Q: The target is a thioesterase family protein: MTPYSFGIVPRYAEIDQQGVVFNGHYLTWFDEACTGLFDHLRVSYADLIAEGVDMQVVHTEIDFRAPVRWREAVRIAVRCAHIGTTSFTLGFTVLGTDAEGIEKARVSGKNVYVVVSTSDWSKRPVPEAVRIALDSVAGQ

The starting design is a 65-residue minibinder: DDDDDDEYSGRLIFSMEPIKDKDGRHYLVELIYETPKGIYRVVAIVPADNFNFLELFEYFLKKIT

Co-folded model of the target and the binder:
């Protein structure tokens, strides 16, 4: 089981007047990291849509512990915390390096995704391809 | 007396529950943002046509900050 992480450097537009990333942008970063994870696991979003299902975030929890500043390269560690019948949960940790060269969590988060029908919004089972992909990084 | 020296910290919970009836799709949204200075809460029902989870998240967060 190989941990996945997504490297990112803040874009200028994401920086507030204090020189740090505005907290609202971390959810965008988690979405990018999620996309990166599924690309890494070769899960095709187009195939899911063709099957008539989509994945929607329905809940997020974010802990802000320390800011990320402009030009600071960080990585977002992504893990699968839970796989249910119609839902799954991804955890995210934004890791920055301090002045002593030690990685520390700046922001951590958790997103709950629900699989839904694109036609009527009813809940659907997590597709087999998605379940297999997430099982490969679950519990690690 | 050291109000402006408060550390960077906080916890945010944002939830969206889909609701569908014969008049269309809606979301029940709740944002809770806990900071050293206070706790902020928003609850709203929004139409889901062309809705984007991230856009609503940023909108409500900016409204309370």
């Amino acid at each position: 089981m190989t941990p996945y992480s997504f490297g990112i450097v803040p874009r200028y537009a994401e920086i507030d007047q204090q020189g740090v990333v505005f907290n609202g942008h971390y959810l965008t970063w988690f979405d990018e990291a999620c996309t990166g994870l599924f690309d890494h696991l070769r899960v095709s979003y187009a195939d899911l849509i063709a099957e008539g299902v989509d994945m929607q975030v329905v809940h997020t929890e974010i802990d802000f512990r320390a800011p990320v500043r402009w030009r600071e390269a960080v990585r977002i560690a992504v893990r699968c915390a839970h796989i249910g019948t119609t839902s799954f949960t991804l955890g995210f940790t934004v890791l920055g390096t301090d002045a002593e060269g030690i990685e520390k969590a700046r922001v951590s988060g958790k997103n709950v995704y629900v699989v839904v029908s694109t036609s009527d919004w009813s809940k659907r089972p997590v597709p087999e391809a998605v379940r297999i992909a997430l099982d490969s990084v679950a519990g690690q | 007396d050291d109000d402006d020296d408060d550390e960077y910290s906080g916890r945010l919970i944002f939830s969206m529950e889909p609701i569908k009836d014969k008049d269309g799709r809606h979301y029940l949204v709740e944002l809770i943002y806990e900071t050293p200075k206070g706790i902020y809460r928003v609850v709203a029902i929004v139409p889901a046509d062309n809705f984007n989870f991230l856009e609503l998240f940023e909108y409500f967060l900016k409204k309370i900050t």

How does it sit?

A: Its first strand pairs backbone to backbone with the target strand from V58 to F64, while its helix lies against target F22, G24, L27 and T28. All structures and binding outcomes here are predicted, not measured. Each variant builds on the incumbent, the best design so far, and its changes carry forward only if it does better.

Q: Binder L12 pairs with target I62 and touches F64; binder Y27 touches target W121. Any binding penalty from L12F with Y27Q?

A: Yes, a predicted penalty. F12 adds packing against target I62, but Q27 gives up W121, and binder Y33 loses its hydrogen bond to target N23. Either change could be responsible.

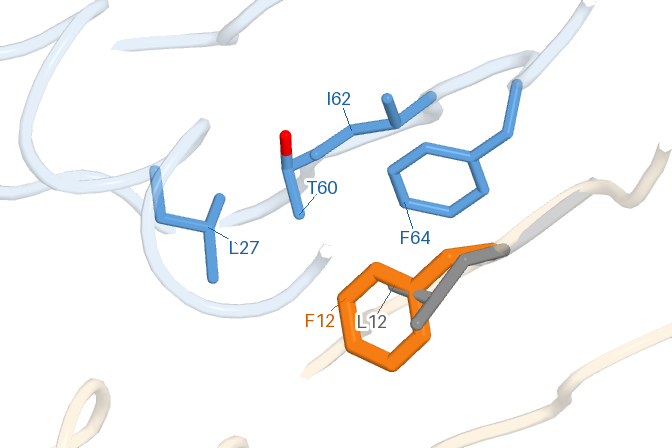
L12F, with the old side chain gray, the new one orange, and target L27, T60, I62 and F64 blue. In every panel, a dashed line is a polar contact in that particular model; the text goes by what most predictions agree on, which may be fewer bonds.

Q: Binder R11 forms salt bridges with target E61 and D63. Binder P18 and, faintly, H26 meet target W121, while binder L54 touches target L27, T28 and D31. What is the impact of R11M, P18V, H26M and L54S?

A: Predicted binding strength decreases sharply. The pose shifts, and all four positions lose most or all contact. Losing charge pairing and helix packing together probably hurts.

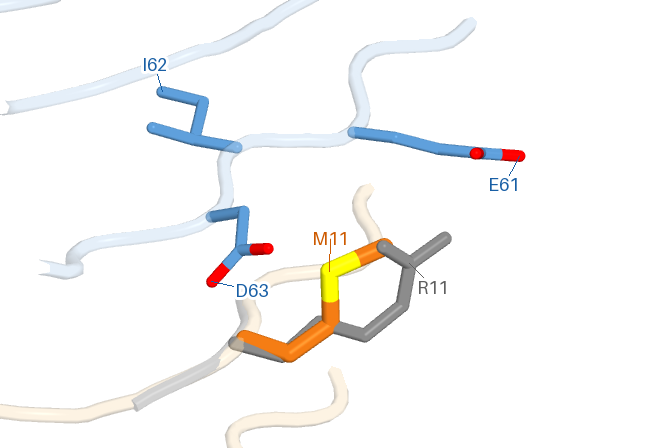
R11M beside target E61, I62 and D63.

Q: Binder S9 grazes target F64, binder F14 and M16 pair with target T60 and V58, and binder Y27 meets target W121. Do S9F, F14Q, M16L and Y27K give better affinity than the incumbent has?

A: No, far poorer predicted affinity. No reliable pose emerges, so contacts cannot explain it.

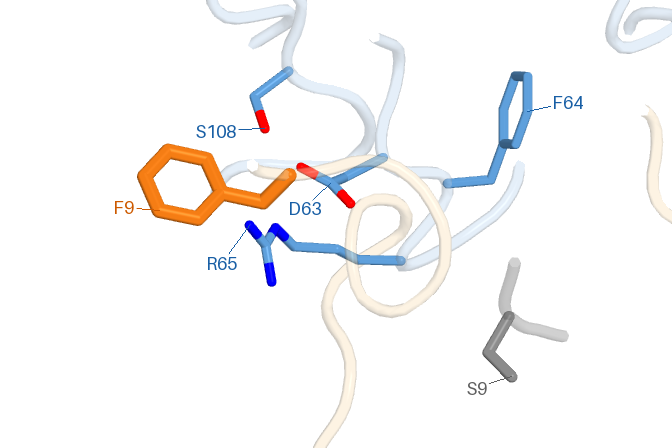
S9F overlaid on the incumbent's pose, near target D63, F64 and R65.

Q: Binder R25 rests against target W121, which binder H26 only brushes. What is the binding consequence of R25V with H26M?

A: None, as modelled. Neither new residue holds a target contact, suggesting that the arginine's packing is dispensable.

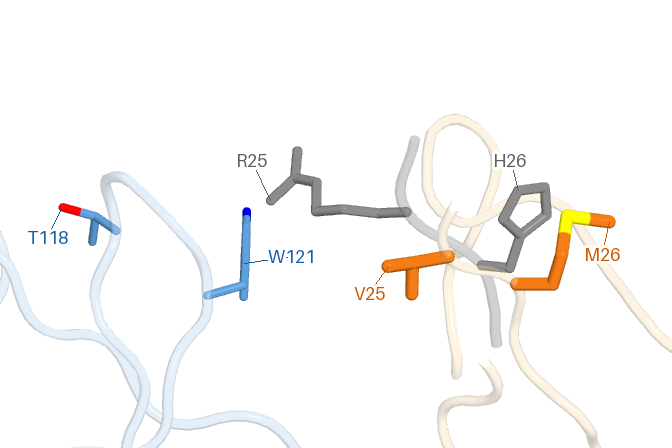
R25V and H26M with target T118 and W121.

Q: In the binder's helix, F53 contacts target L27, V57, V58 and T60, and F57 covers target G24 and L27. How does F53Y with F57G look?

A: Poor; predicted binding deteriorates greatly, leaving the placement uncertain. The added hydroxyl may be costly to bury, and glycine removes a ring and can loosen a helix, but neither effect is isolated.

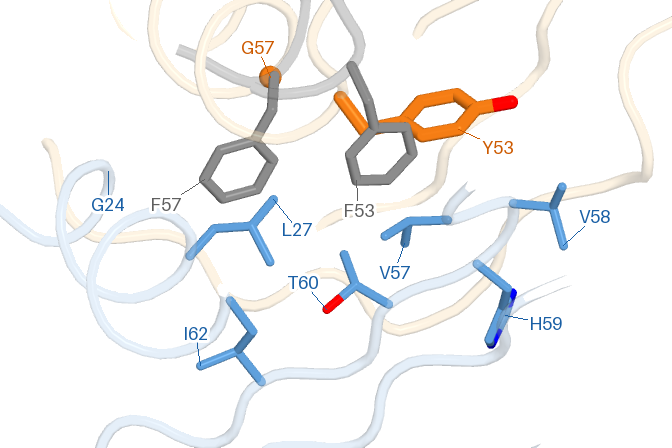
F53Y and F57G overlaid on the incumbent's pose, near target G24, L27, V57 and T60.

Q: Along the helix from that same F53, binder E58 hydrogen-bonds to target T28. Is binding preserved, improved or reduced following F53M and E58R?

A: Greatly reduced in the prediction, with no dependable pose. Flexible methionine may replace the flat ring poorly, though arginine could contribute.

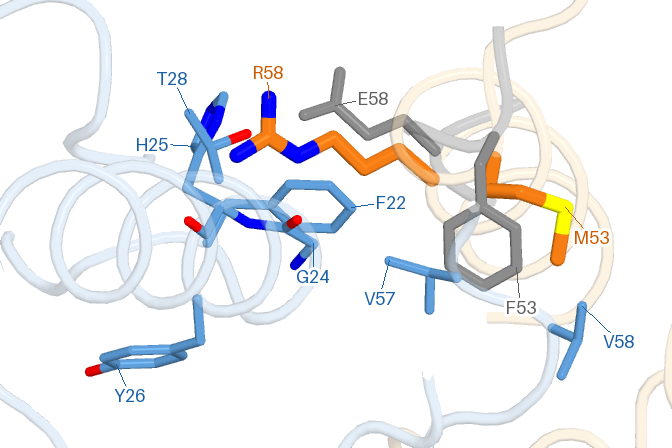
F53M and E58R overlaid on the incumbent's pose, near target F22, T28, V57 and V58.

Q: Binder F57 covers target G24 and L27, and binder L61 touches target F22. Any penalty from F57E with L61S?

A: Yes, a large predicted penalty, and no clear binding arrangement. Two polar replacements probably suit this hydrophobic patch badly.

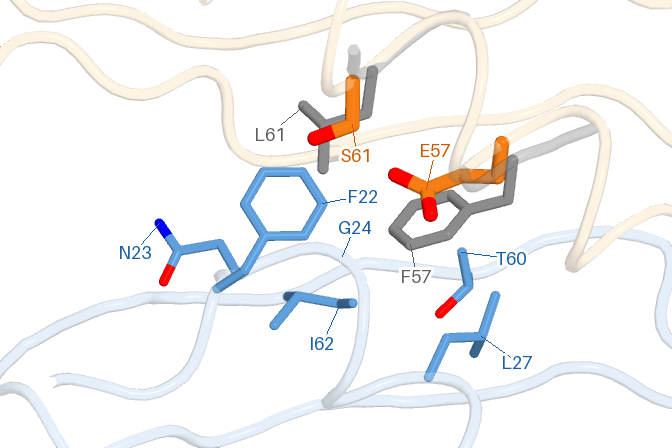
F57E and L61S overlaid on the incumbent's pose, near target F22, G24 and L27.

Q: Binder F14 pairs with and leans on target T60; binder Y33 hydrogen-bonds to target N23 and touches F64. What impact do F14M and Y33F have?

A: Computed binding strength is essentially unaffected. M14 keeps both contacts, and F33 keeps its packing without the hydrogen bond. The hydroxyl seems optional, and methionine an adequate hydrophobic substitute.

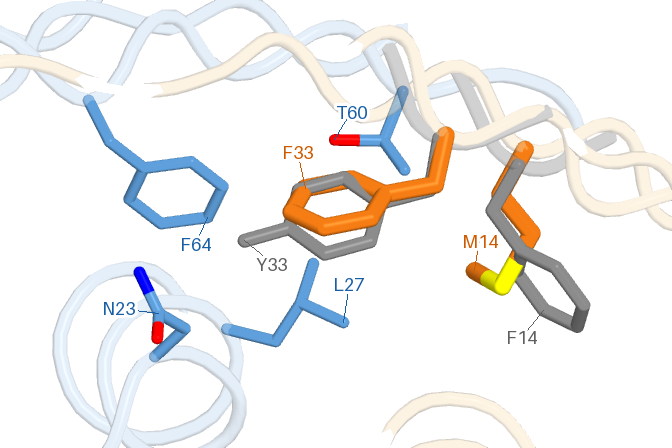
F14M and Y33F with target N23, L27, T60 and F64.

Q: Binder I13 touches target E61, while binder M16 holds target V58 through the backbone. Do I13T and M16I give better affinity?

A: Yes, better predicted affinity, and both carry forward. T13 adds target H59, and I16 adds packing against target Q56 and V58, although several W121 contacts disappear. Both new residues are beta-branched, a shape that favors strands, and threonine may better suit its polar neighbors.

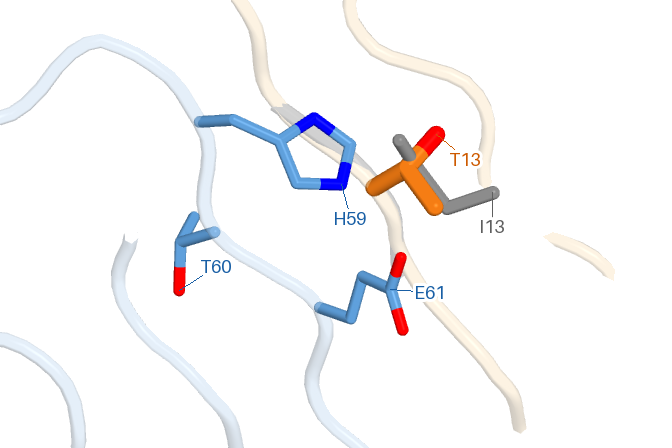
I13T beside target H59, T60 and E61.

Q: Binder R11 pairs its charge with target E61 and D63, and binder R25 meets target W121. Binder F51 grazes target Q56, and binder L61 touches target F22 and N23. A verdict on R11Y, R25E, F51Y and L61S?

A: Decline, by prediction. Y11 hydrogen-bonds to target E61 and Y51 to the backbone of target V57, but the salt bridges vanish, E25 loses contact and S61 keeps little. The new bonds apparently cannot repay those losses.

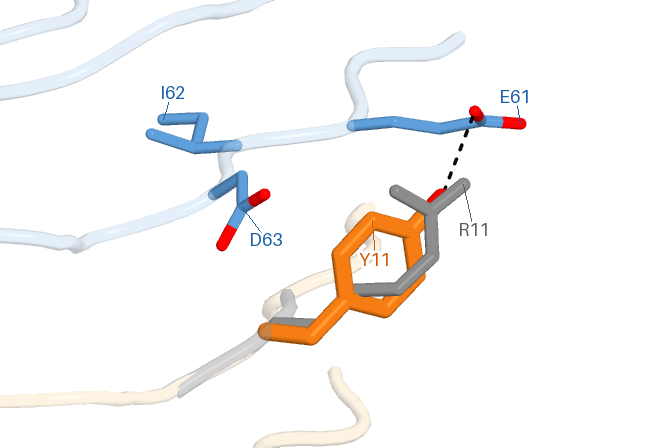
R11Y beside target E61, I62 and D63.

Q: Binder L12 still pairs with target I62 and touches F64; binder E58 touches target G24 and hydrogen-bonds to T28. How does L12I with E58K look?

A: Promising: predicted binding improves, making this the incumbent. I12 keeps the same contacts, while K58 adds target H25. Isoleucine may steady the strand, and lysine may suit a helix carrying acidic target D31, but this variant cannot separate them.

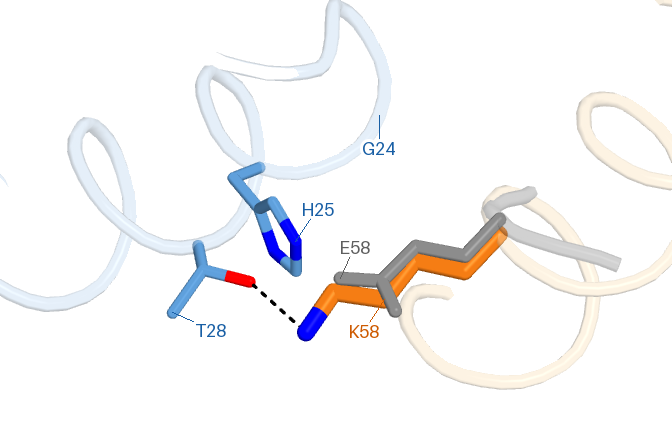
E58K beside target G24, H25 and T28.

Q: Binder E7 has no lasting contact. Target F64 is brushed by binder S9 and paired with binder G10, and binder L54 touches target L27 and T28. Is binding preserved, improved or reduced following E7R, S9N, G10S and L54A?

A: Improved, as computed, and all four are kept. R7 forms a salt bridge with target D16 and hydrogen-bonds to target Q18 and, through the backbone, N23. N9 and S10 both pair with target F64, while A54 retains only target L27. The added polar contacts plausibly outweigh the lost ones, including binder K58's bond to target T28.

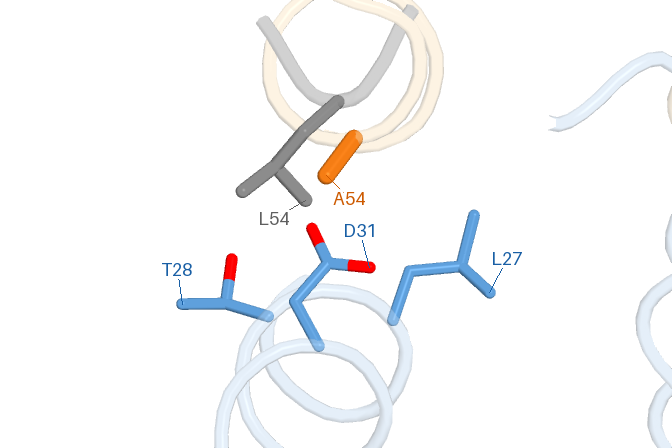
L54A beside target L27, T28 and D31.

Q: Binder T13 now only skims target H59, T60 and E61, and binder F14 pairs with target T60. Any penalty from T13S with F14D?

A: Yes, a heavy predicted penalty, without a trustworthy pose. Both replacements favor strands less, so the pairing may be destabilized.

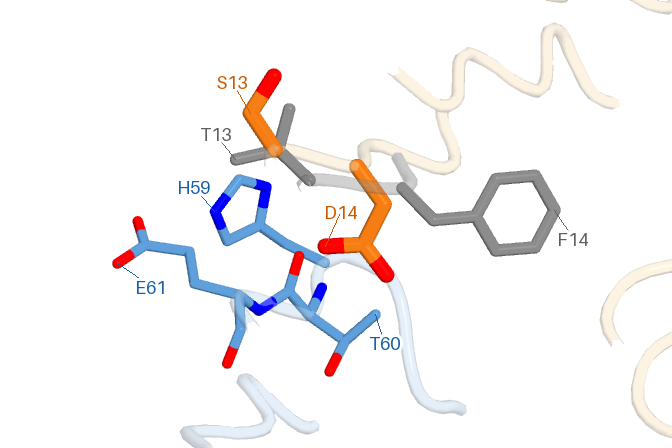
F14D and T13S overlaid on the incumbent's pose, near target H59, T60 and E61.

Q: Binder D4 has no stable contact, whereas binder F57 covers target G24, L27 and I62. What is the impact of D4I with F57G?

A: Predicted binding strength is about the same. G57 hardly reaches the target, but I4 finds target V20, and binder I12 gains target L27 and I62. That packing may compensate for the missing ring.

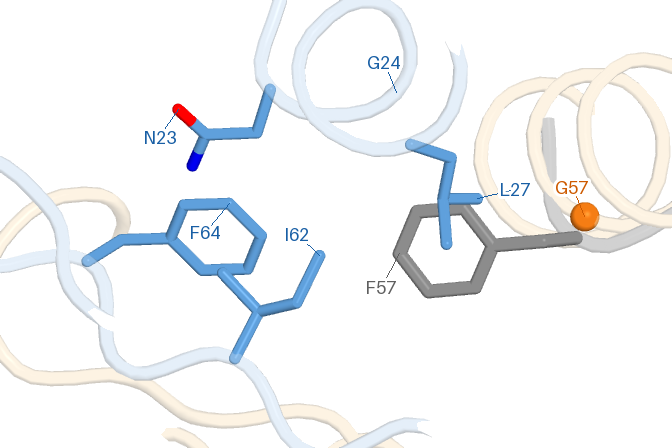
F57G with target G24, L27 and I62.

Q: Binder D2 lacks a steady partner, and binder T65 brushes target F22. Do D2M and T65Q beat the incumbent's affinity?

A: No, predicted affinity is about equal. M2 remains unengaged, and Q65 settles against target F22, apparently to little effect.

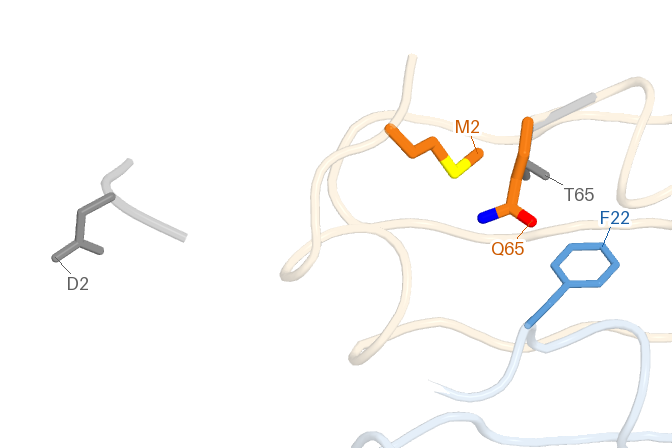
T65Q and D2M with target F22.

Q: Binder I19 makes no regular contact, and binder T65 again brushes target F22. What is the consequence of I19V with T65Q?

A: None is predicted. V19 stays unengaged and Q65 only grazes target F22, so both positions seem peripheral.

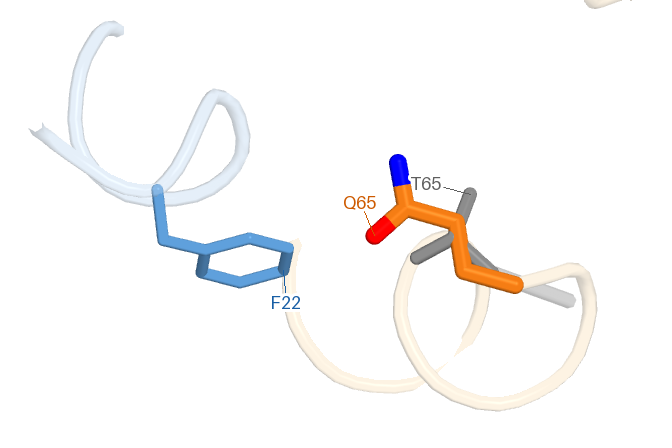
T65Q beside target F22.

Q: Binder I12 pairs with target I62 and touches F64, with binder T65 still skimming target F22. How does I12L with T65Q look?

A: Poor; modelled binding deteriorates. Contacts at both positions are unchanged and do not explain it. Since T65Q appears in two neutral variants, leucine is the likely cause, perhaps because it supports the strand less well.

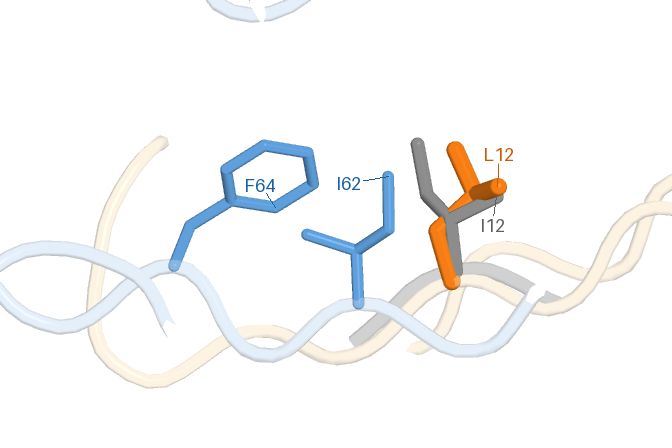
I12L beside target I62 and F64.

Q: Which design is best overall?

A: The incumbent carrying E7R, S9N, G10S, L12I, I13T, M16I, L54A and E58K, which has a confidently modelled interface and is predicted to bind far better than the start: DDDDDDRYNSRITFSIEPIKDKDGRHYLVELIYETPKGIYRVVAIVPADNFNFAELFKYFLKKIT

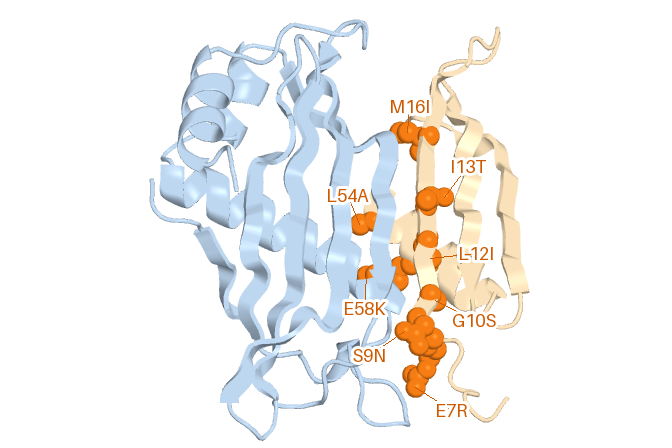
The final complex, with the target pale blue, the binder pale orange and side chains that differ from the start as orange spheres.

Q: What does this target want from a binder?

A: The predictions favor a strand paired along target V58 to F64, with beta-branched residues at binder positions 12, 13 and 16 and a hydrophobic one at 14. The evidence is clearest for isoleucine at 12; other gains come in groups. They also favor arginines at binder 7 and 11, facing target D16 and the E61 and D63 pair.

On the binder's helix, they favor phenylalanine at 53 against target L27 and the strand, and leucine at 61 against target F22, with alanine at 54 and lysine at 58 fitting well. Contact with target W121 looks dispensable, and binder F57 can go in a variant that gains packing elsewhere. Judging from combined changes, they disfavor replacing binder R11 or F53 and putting polar residues at binder 14 or 61.